Engineer: The surface this nanobody covers is mostly helical, with an adjoining loop and strand, on a DUF4494 domain-containing protein from Parabacteroides.

The target: MNEITKSFELISIKNNHLKTRYEENVFATNDTHVITYENTAPIHPDLFNSMQRLTTHVAAITGMMIFDDNIRVGGFQRQNIGDAQLVTIYAYIILSAANRKKAEDTEPKTTGNMAVRLYIGRDEYPDIDLLLEDLSQCEREANLYISQGKSFAQEKSIKLDNEDMNLLNPAA

The starting binder: QVQLVESGGGLVRTGGSLRLSCAASGSSFGFFSMKWYRQAPGLQREWIATISRLGRVEYASSVEGRFTGSRENEETVYLYLNNLEPEDTAVYYCEVFVRKTDEYYWGQGTQVTVSS

In silico complex, binder last:
């Protein structure tokens, strides 16, 4: 199997589907492809959970541990700027009001997106190694979604009849 | 299927110390922040400490300087209770939030009793 390595620039799980932009080198052709990918199949829980591991870093970087359970991460970017890499984590907070009914809140208020930025190699962040590992896990799950169809819909289809109704496999 | 088990409570004299433990299990995605609460008889449940995945700890002002939280791994945290006072008598609970299900889970608690 050729070892195609995706270099992700953007990963977003907004609206429960993957939108991403990445570069890909194919060893056989020695080409670099820049791909913008979006698919409507629901993301797999593993991709969702890997993305939420980033909430820990958002809380630490912003000093917002008191809102830790209410922080959500919808995506991140990596951008090379000179000899450094800028990582931007896009997060929001689910808001609670003291006088809101708990069981009957079907549409909780949220903040708008916050952009939490860190320059890898320039900014000091004590837990940088875990952040890099958590980002890599997100990228592995995104790759599985793209390359192997790892989605919530795919998992359910396999359980029901072991037949892939999507017999079309676009030529790679 | 998520379960939390608190332990380490007991009877201790004023000025004494205890170590509480919380072990969580049943999540294939691991656990994020783990929190300590306590509830004294007739009072509302009081937040005590939050221990993040990174092992960083925030404390309620009522216990800061006396209580120390730590984290062994994604599934196990400790709360060291020092210089205990009778007002610290309570059932101590551990809580996790599971983001996959948006649900909170609690243990059955461990009793801490501080005698004069």
């Amino acid at each position: 199997m050729n070892e195609i390595t995706k270099s992700f620039e953007l990963i977003s799980i907004k609206n429960n589907h993957l939108k991403t932009r990445y570069e890909e080198n194919v060893f056989a052709t020695n080409d670099t492809h820049v791909i913008t990918y979006e698919n409507t199949a629901p993301i797999h829980p593993d991709l969702f959970n890997s993305m939420q591991r980033l909430t820990t870093h958002v809380a630490a970087i912003t000093g917002m541990m008191i809102f830790d359970d209410n922080i959500r991460v919808g995506g991140f970017q990596r951008q090379n700027i000179g000899d450094a890499q800028l990582v931007t984590i896009y997060a929001y907070i689910i808001l609670s009001a003291a006088n809101r009914k708990k069981a009957e809140d079907t549409e909780p208020k949220t903040t708008g997106n916050m952009a939490v930025r860190l320059y890898i190699g320039r900014d000091e962040y004590p837990d940088i190694d875990l952040l890099l590992e958590d980002l890599s896990q997100c990228e592995r799950e995104a790759n599985l979604y793209i390359s192997q169809g790892k989605s919530f819909a795919q998992e359910k289809s396999i359980k029901l009849d072991n037949e892939d109704m999507n017999l079309l496999n676009p030529a790679a | 299927q998520v379960q939390l088990v608190e332990s380490g409570g007991g009877l201790v004299r004023t000025g004494g110390s205890l170590r509480l433990s919380c072990a969580a299990s049943g999540s294939s995605f691991g656990f994020f922040s783990m929190k300590w609460y306590r509830q004294a008889p007739g009072l509302q449940r009081e937040w005590i400490a939050t221990i993040s995945r990174l092992g960083r700890v925030e404390y309620a002002s009522s216990v800061e300087g006396r209580f120390t939280g730590s984290r062994e791994n994604e599934e196990t945290v400790y709360l060291y209770l020092n210089n205990l006072e009778p007002e610290d008598t309570a059932v101590y609970y551990c809580e996790v939030f599971v983001r996959k299900t948006d649900e909170y889970y609690w243990g059955q608690g461990t009793q801490v009793t501080v005698s004069s």

Analyst: Every structure and binding effect here is a model's prediction, not a measurement. Numbering is sequential along each chain. Replaced residues are the binder's, their contact partners are the target's, and each mutant is compared with the parent, the best design so far.

Engineer: What about S33R, R53F and R56L? S33 hydrogen-bonds to D68, while binder R53 and R56 form salt bridges with D134 and D127, respectively.

Analyst: That mutant ranks far worse, with no reliable pose. Removing positive charges from CDR2 probably leaves those target aspartates unpaired, though S33R may contribute.

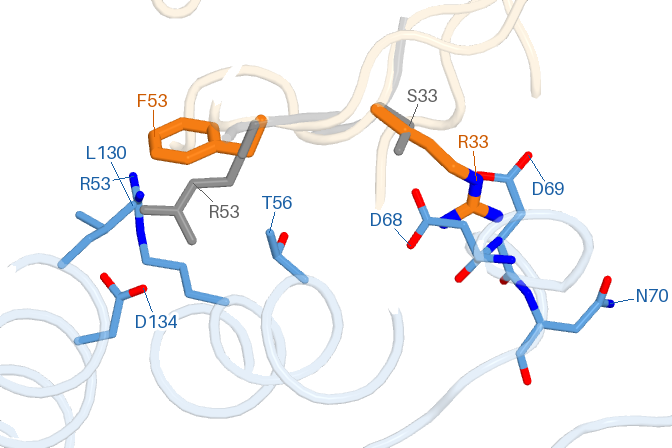
R53F and S33R overlaid on the parent's pose near target D68 and D134, with old side chains gray, new ones orange and target residues blue. The close-ups each come from a single predicted structure, whose polar contacts are dashed; the description keeps to bonds found in a majority of the models.

Engineer: And R53M and R56F at those salt bridges, plus Y104R, where the tyrosine hydrogen-bonds to D69?

Analyst: Far worse again, and the binder's placement is uncertain. The same arginines are gone, which suggests they matter without isolating either.

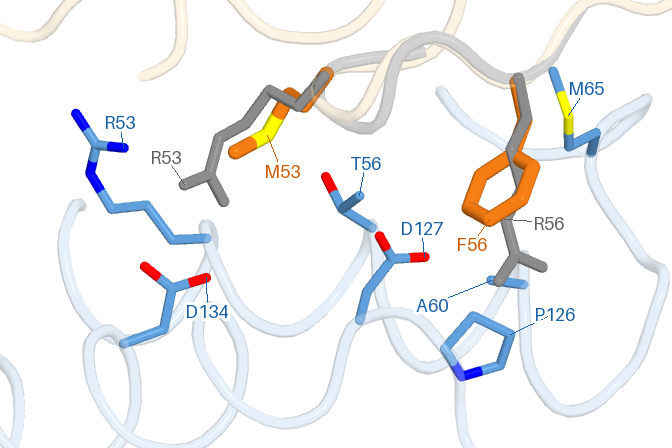
R53M and R56F overlaid on the parent's pose near target D127 and D134.

Engineer: Take F29N, S33K, R56D and D102T. F29 lies against D46 and N49, and the others pair with D68, D127 and R72, respectively.

Analyst: It ranks far worse and gives no dependable contacts. Aspartate at binder position 56 would plausibly repel D127, and threonine cannot keep the salt bridge to R72.

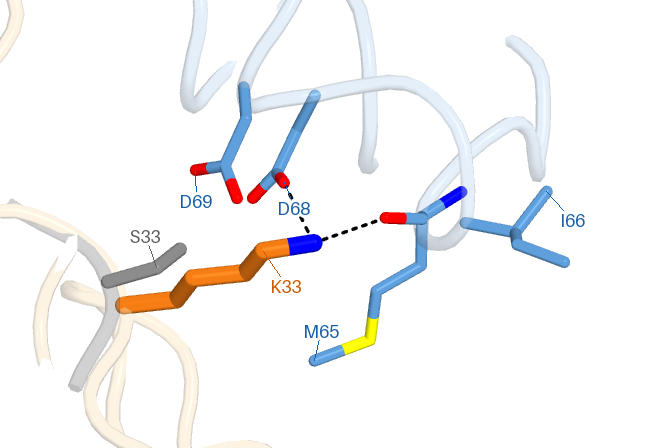
S33K beside target M65, I66, D68 and D69.

Engineer: Suppose S33K comes only with Y104R, changing the hydrogen-bond partners of D68 and D69?

Analyst: This ranks worse. K33 forms salt bridges with both aspartates, but R104 finds no steady partner, and CDR2 loses contacts with M65 and A60. The new charge pairing may come at the expense of packing.

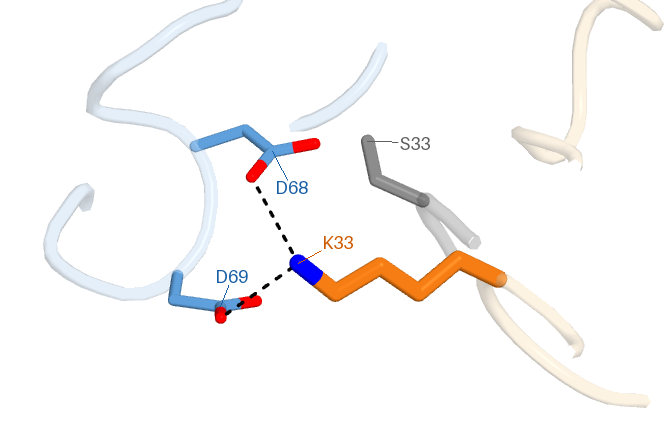
S33K with target D68 and D69.

Engineer: How about S52Y, E58P and F97Y? S52 and E58 rest on M65, and F97 on D69.

Analyst: Together they rank far worse, without a trustworthy pose. Tyrosine might crowd M65, or proline might distort the binder's backbone.

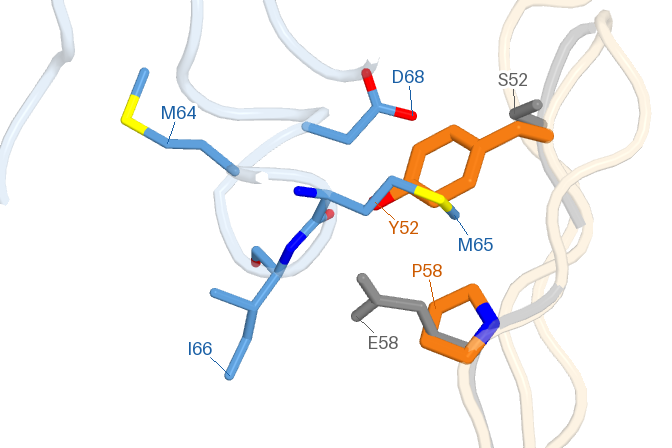
S52Y and E58P overlaid on the parent's pose near target M65 and I66.

Engineer: What about F32L and S52T? F32 touches target Q52 and R53, and S52 touches M65.

Analyst: The pair ranks far better and becomes the parent. L32 meets target R53 and T55, while T52 keeps M65. Binder S28 gains a hydrogen bond to D46, and F29 adds packing against target S50 and R53, though some contacts elsewhere go. The smaller leucine may let CDR1 settle closer, but either replacement could be responsible.

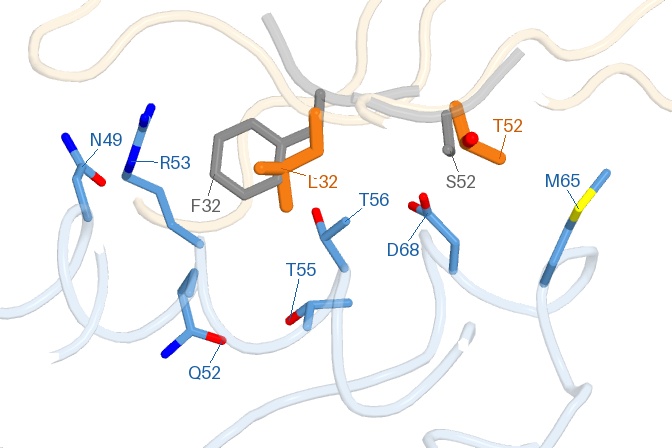
F32L and S52T near target Q52, R53, T55 and M65.

Engineer: Consider F29Y, R99K and D102E. F29 reaches from D46 to E141, R99 hydrogen-bonds to the backbone of D68 and I71, and D102 pairs with R72.

Analyst: This ranks better, and all three carry forward. Those contacts persist, Y29 adds a hydrogen bond to E141, and K99 adds one to T55. Extra polar bonding with the packing largely preserved is the likely benefit.

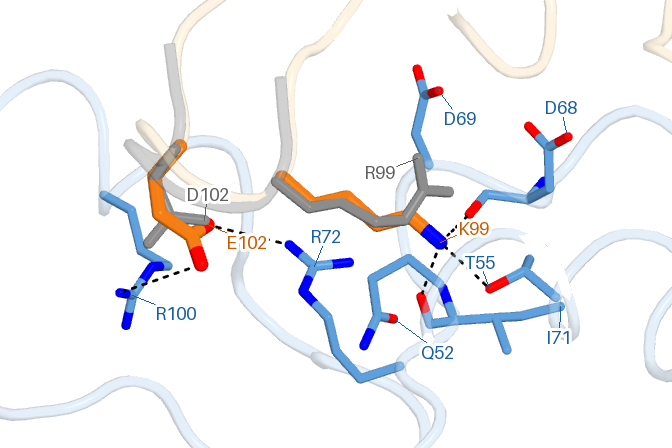
R99K and D102E near target T55, D68, I71 and R72.

Engineer: And S28V, Y29H and S33E? S28 hydrogen-bonds to D46 and N49, Y29 to E141, and S33 to D68.

Analyst: The mutant ranks far worse. V28 has no stable contact, H29 only grazes target R53, and E33 sits near the negative D68 and D69. CDR1 seems to lose its grip while gaining repulsion.

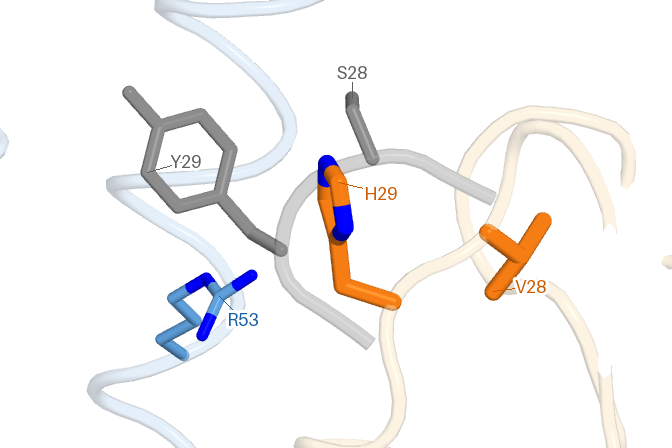
Y29H and S28V near target R53, with the parent overlaid on the mutant's pose.

Engineer: What of L54H and Y104W? L54 lies against T56 and D127, and Y104 now touches target K101.

Analyst: They rank far worse, with no settled pose to explain why. Histidine may be a poor substitute for leucine's nonpolar packing.

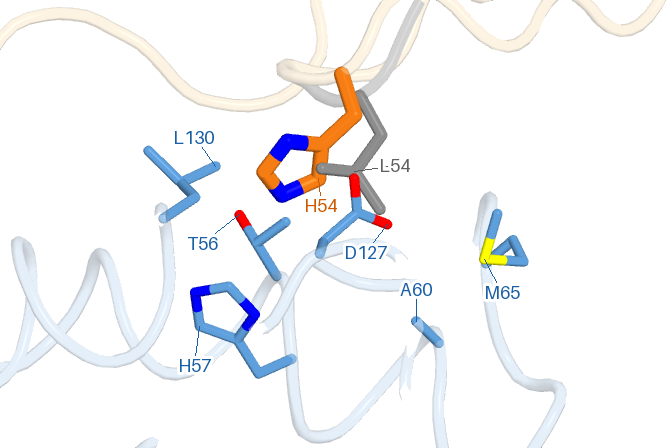
L54H overlaid on the parent's pose near target T56, D127 and L130.

Engineer: Then L54K and Y104E at those same contacts, with T50I, where the threonine has no steady partner?

Analyst: Also far worse, with an unreliable placement. Burying lysine's charge could be costly, even near D127, although both mutants also alter binder position 104.

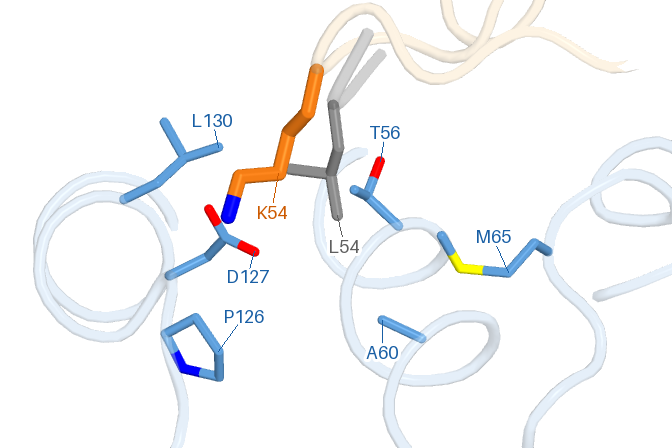
L54K overlaid on the parent's pose near target T56, M65 and D127.

Engineer: How do S33N, E58Y, K100L and Y104D fare? S33 bonds to D68, E58 touches I66, K100 lies on P45 and F48, and Y104 touches K101.

Analyst: They rank better, giving a new parent. N33 hydrogen-bonds to the M65 backbone, Y58 covers M65 and I66, and L100 keeps P45 and F48. D104 has no steady contact, while binder K99 gains a salt bridge with D68. Tyrosine and leucine probably suit these hydrophobic patches better than charged residues, though no replacement is isolated.

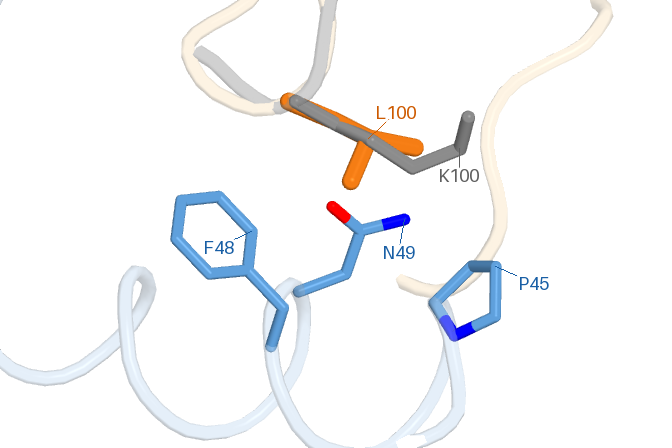
K100L beside target P45, F48 and N49.

Engineer: What about K99L, L100F and E102T? K99 bonds to T55, D68 and I71, L100 rests on P45 and F48, and E102 pairs with R72.

Analyst: That ranks worse. L99 retains much of the packing but none of the polar bonds, F100 keeps the same partners, and T102 merely brushes target R100. Losing CDR3's hydrogen bonds and salt bridges is the likely cost.

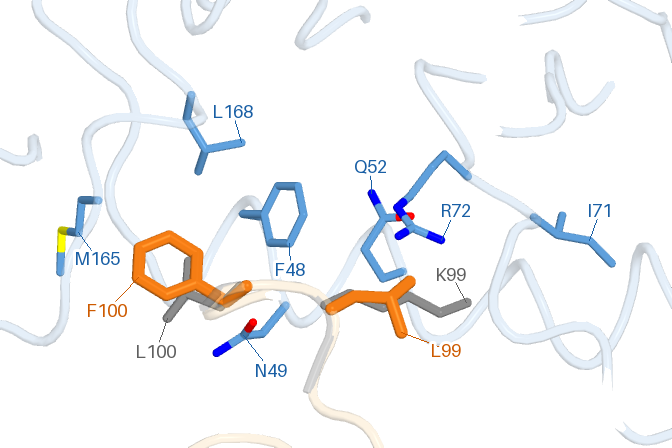
K99L and L100F near target F48, Q52 and R72.

Engineer: And Y29Q, R53Y and Y58F? Y29 spans the helical surface, binder R53 engages target R53, T56 and D134, and Y58 covers M65 and I66.

Analyst: Worse than the parent. Q29 keeps its hydrogen bonds but loses most packing, Y53 has a hydrogen bond to D134 in place of the salt bridge, and F58 loses I66. Hydrogen bonds may not make up for lost surface coverage and charge pairing.

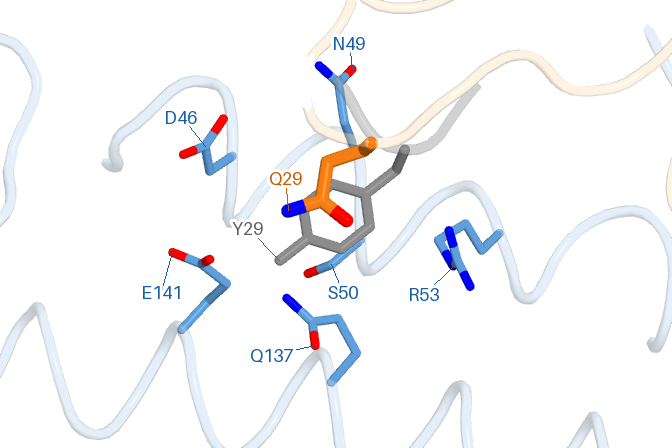
Y29Q among target D46, N49, R53 and E141.

Engineer: Consider N33F and F97D. N33 bonds to the M65 backbone, and F97 leans on D69.

Analyst: This mutant ranks worse. F33 contacts T55, T56, A59, M65 and D68, while D97 pairs with target R100 but sits close to D69. Binder S28 loses its hydrogen bonds. Repulsion from D69 or a shifted CDR1 could outweigh the added packing.

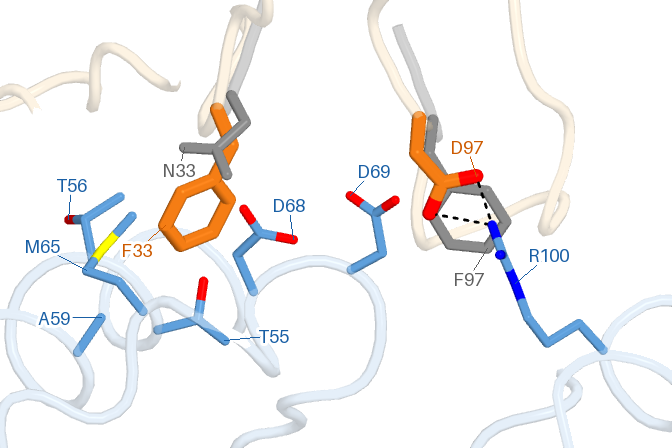
N33F and F97D near target T56, M65, D69 and R100.

Engineer: What about N33G, R53W and L54K? N33 bonds to M65, binder R53 pairs with D134, and L54 touches T56, M65 and D127.

Analyst: It ranks far worse and has no credible pose. Losing the salt bridge and leucine's packing is a plausible cause, but there are no contacts to confirm it.

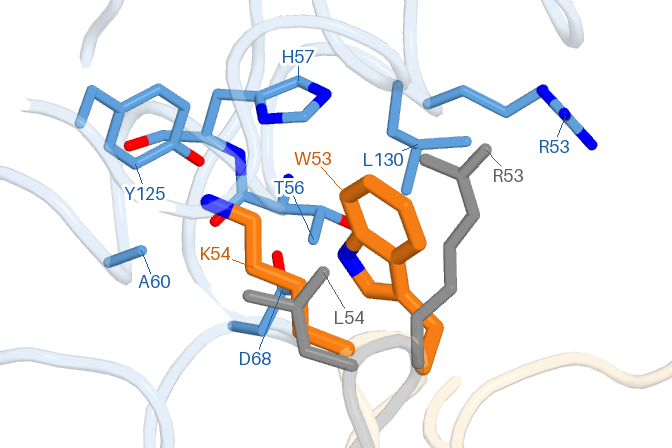
R53W and L54K overlaid on the parent's pose near target R53, T56 and L130.

Engineer: Which design is best overall?

Analyst: The one carrying F29Y, F32L, S33N, S52T, E58Y, R99K, K100L, D102E and Y104D. It ranks far better than the start, with a confidently predicted interface.

Its sequence: QVQLVESGGGLVRTGGSLRLSCAASGSSYGFLNMKWYRQAPGLQREWIATITRLGRVYYASSVEGRFTGSRENEETVYLYLNNLEPEDTAVYYCEVFVKLTEEDYWGQGTQVTVSS

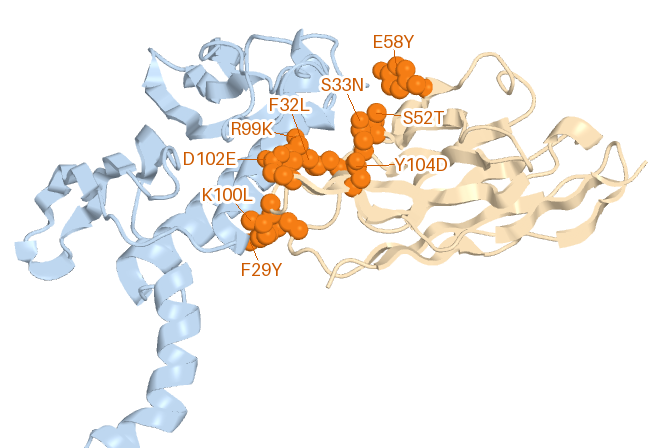
The final complex, with the target pale blue, the binder pale orange and side chains that differ from the start as orange spheres.

Engineer: So what does this target want from a binder?

Analyst: The replacements come in groups, so individual preferences are inferences. In CDR1, the predictions favor serine at 28 bonding to D46 and N49, tyrosine at 29 lying across the helices to E141, leucine at 32, and a small, neutral, polar residue at 33.

In CDR2, they favor compact threonine at 52 against M65, arginine at 53 for D134, leucine at 54 against T56, and tyrosine at 58 over M65 and I66. In CDR3, they favor lysine at 99 for T55, D68 and I71, a hydrophobic residue at 100 over P45 and F48, and an acid at 102 for R72. Binder K35 and E74 keep salt bridges to target D69 and R53, respectively.

The predictions disfavor mutants with charged or bulky residues at binder position 33, polar ones at 54 or an acid at 97, and those giving up the ring packing at 29, the arginine at 53 or the polar bonds at 99.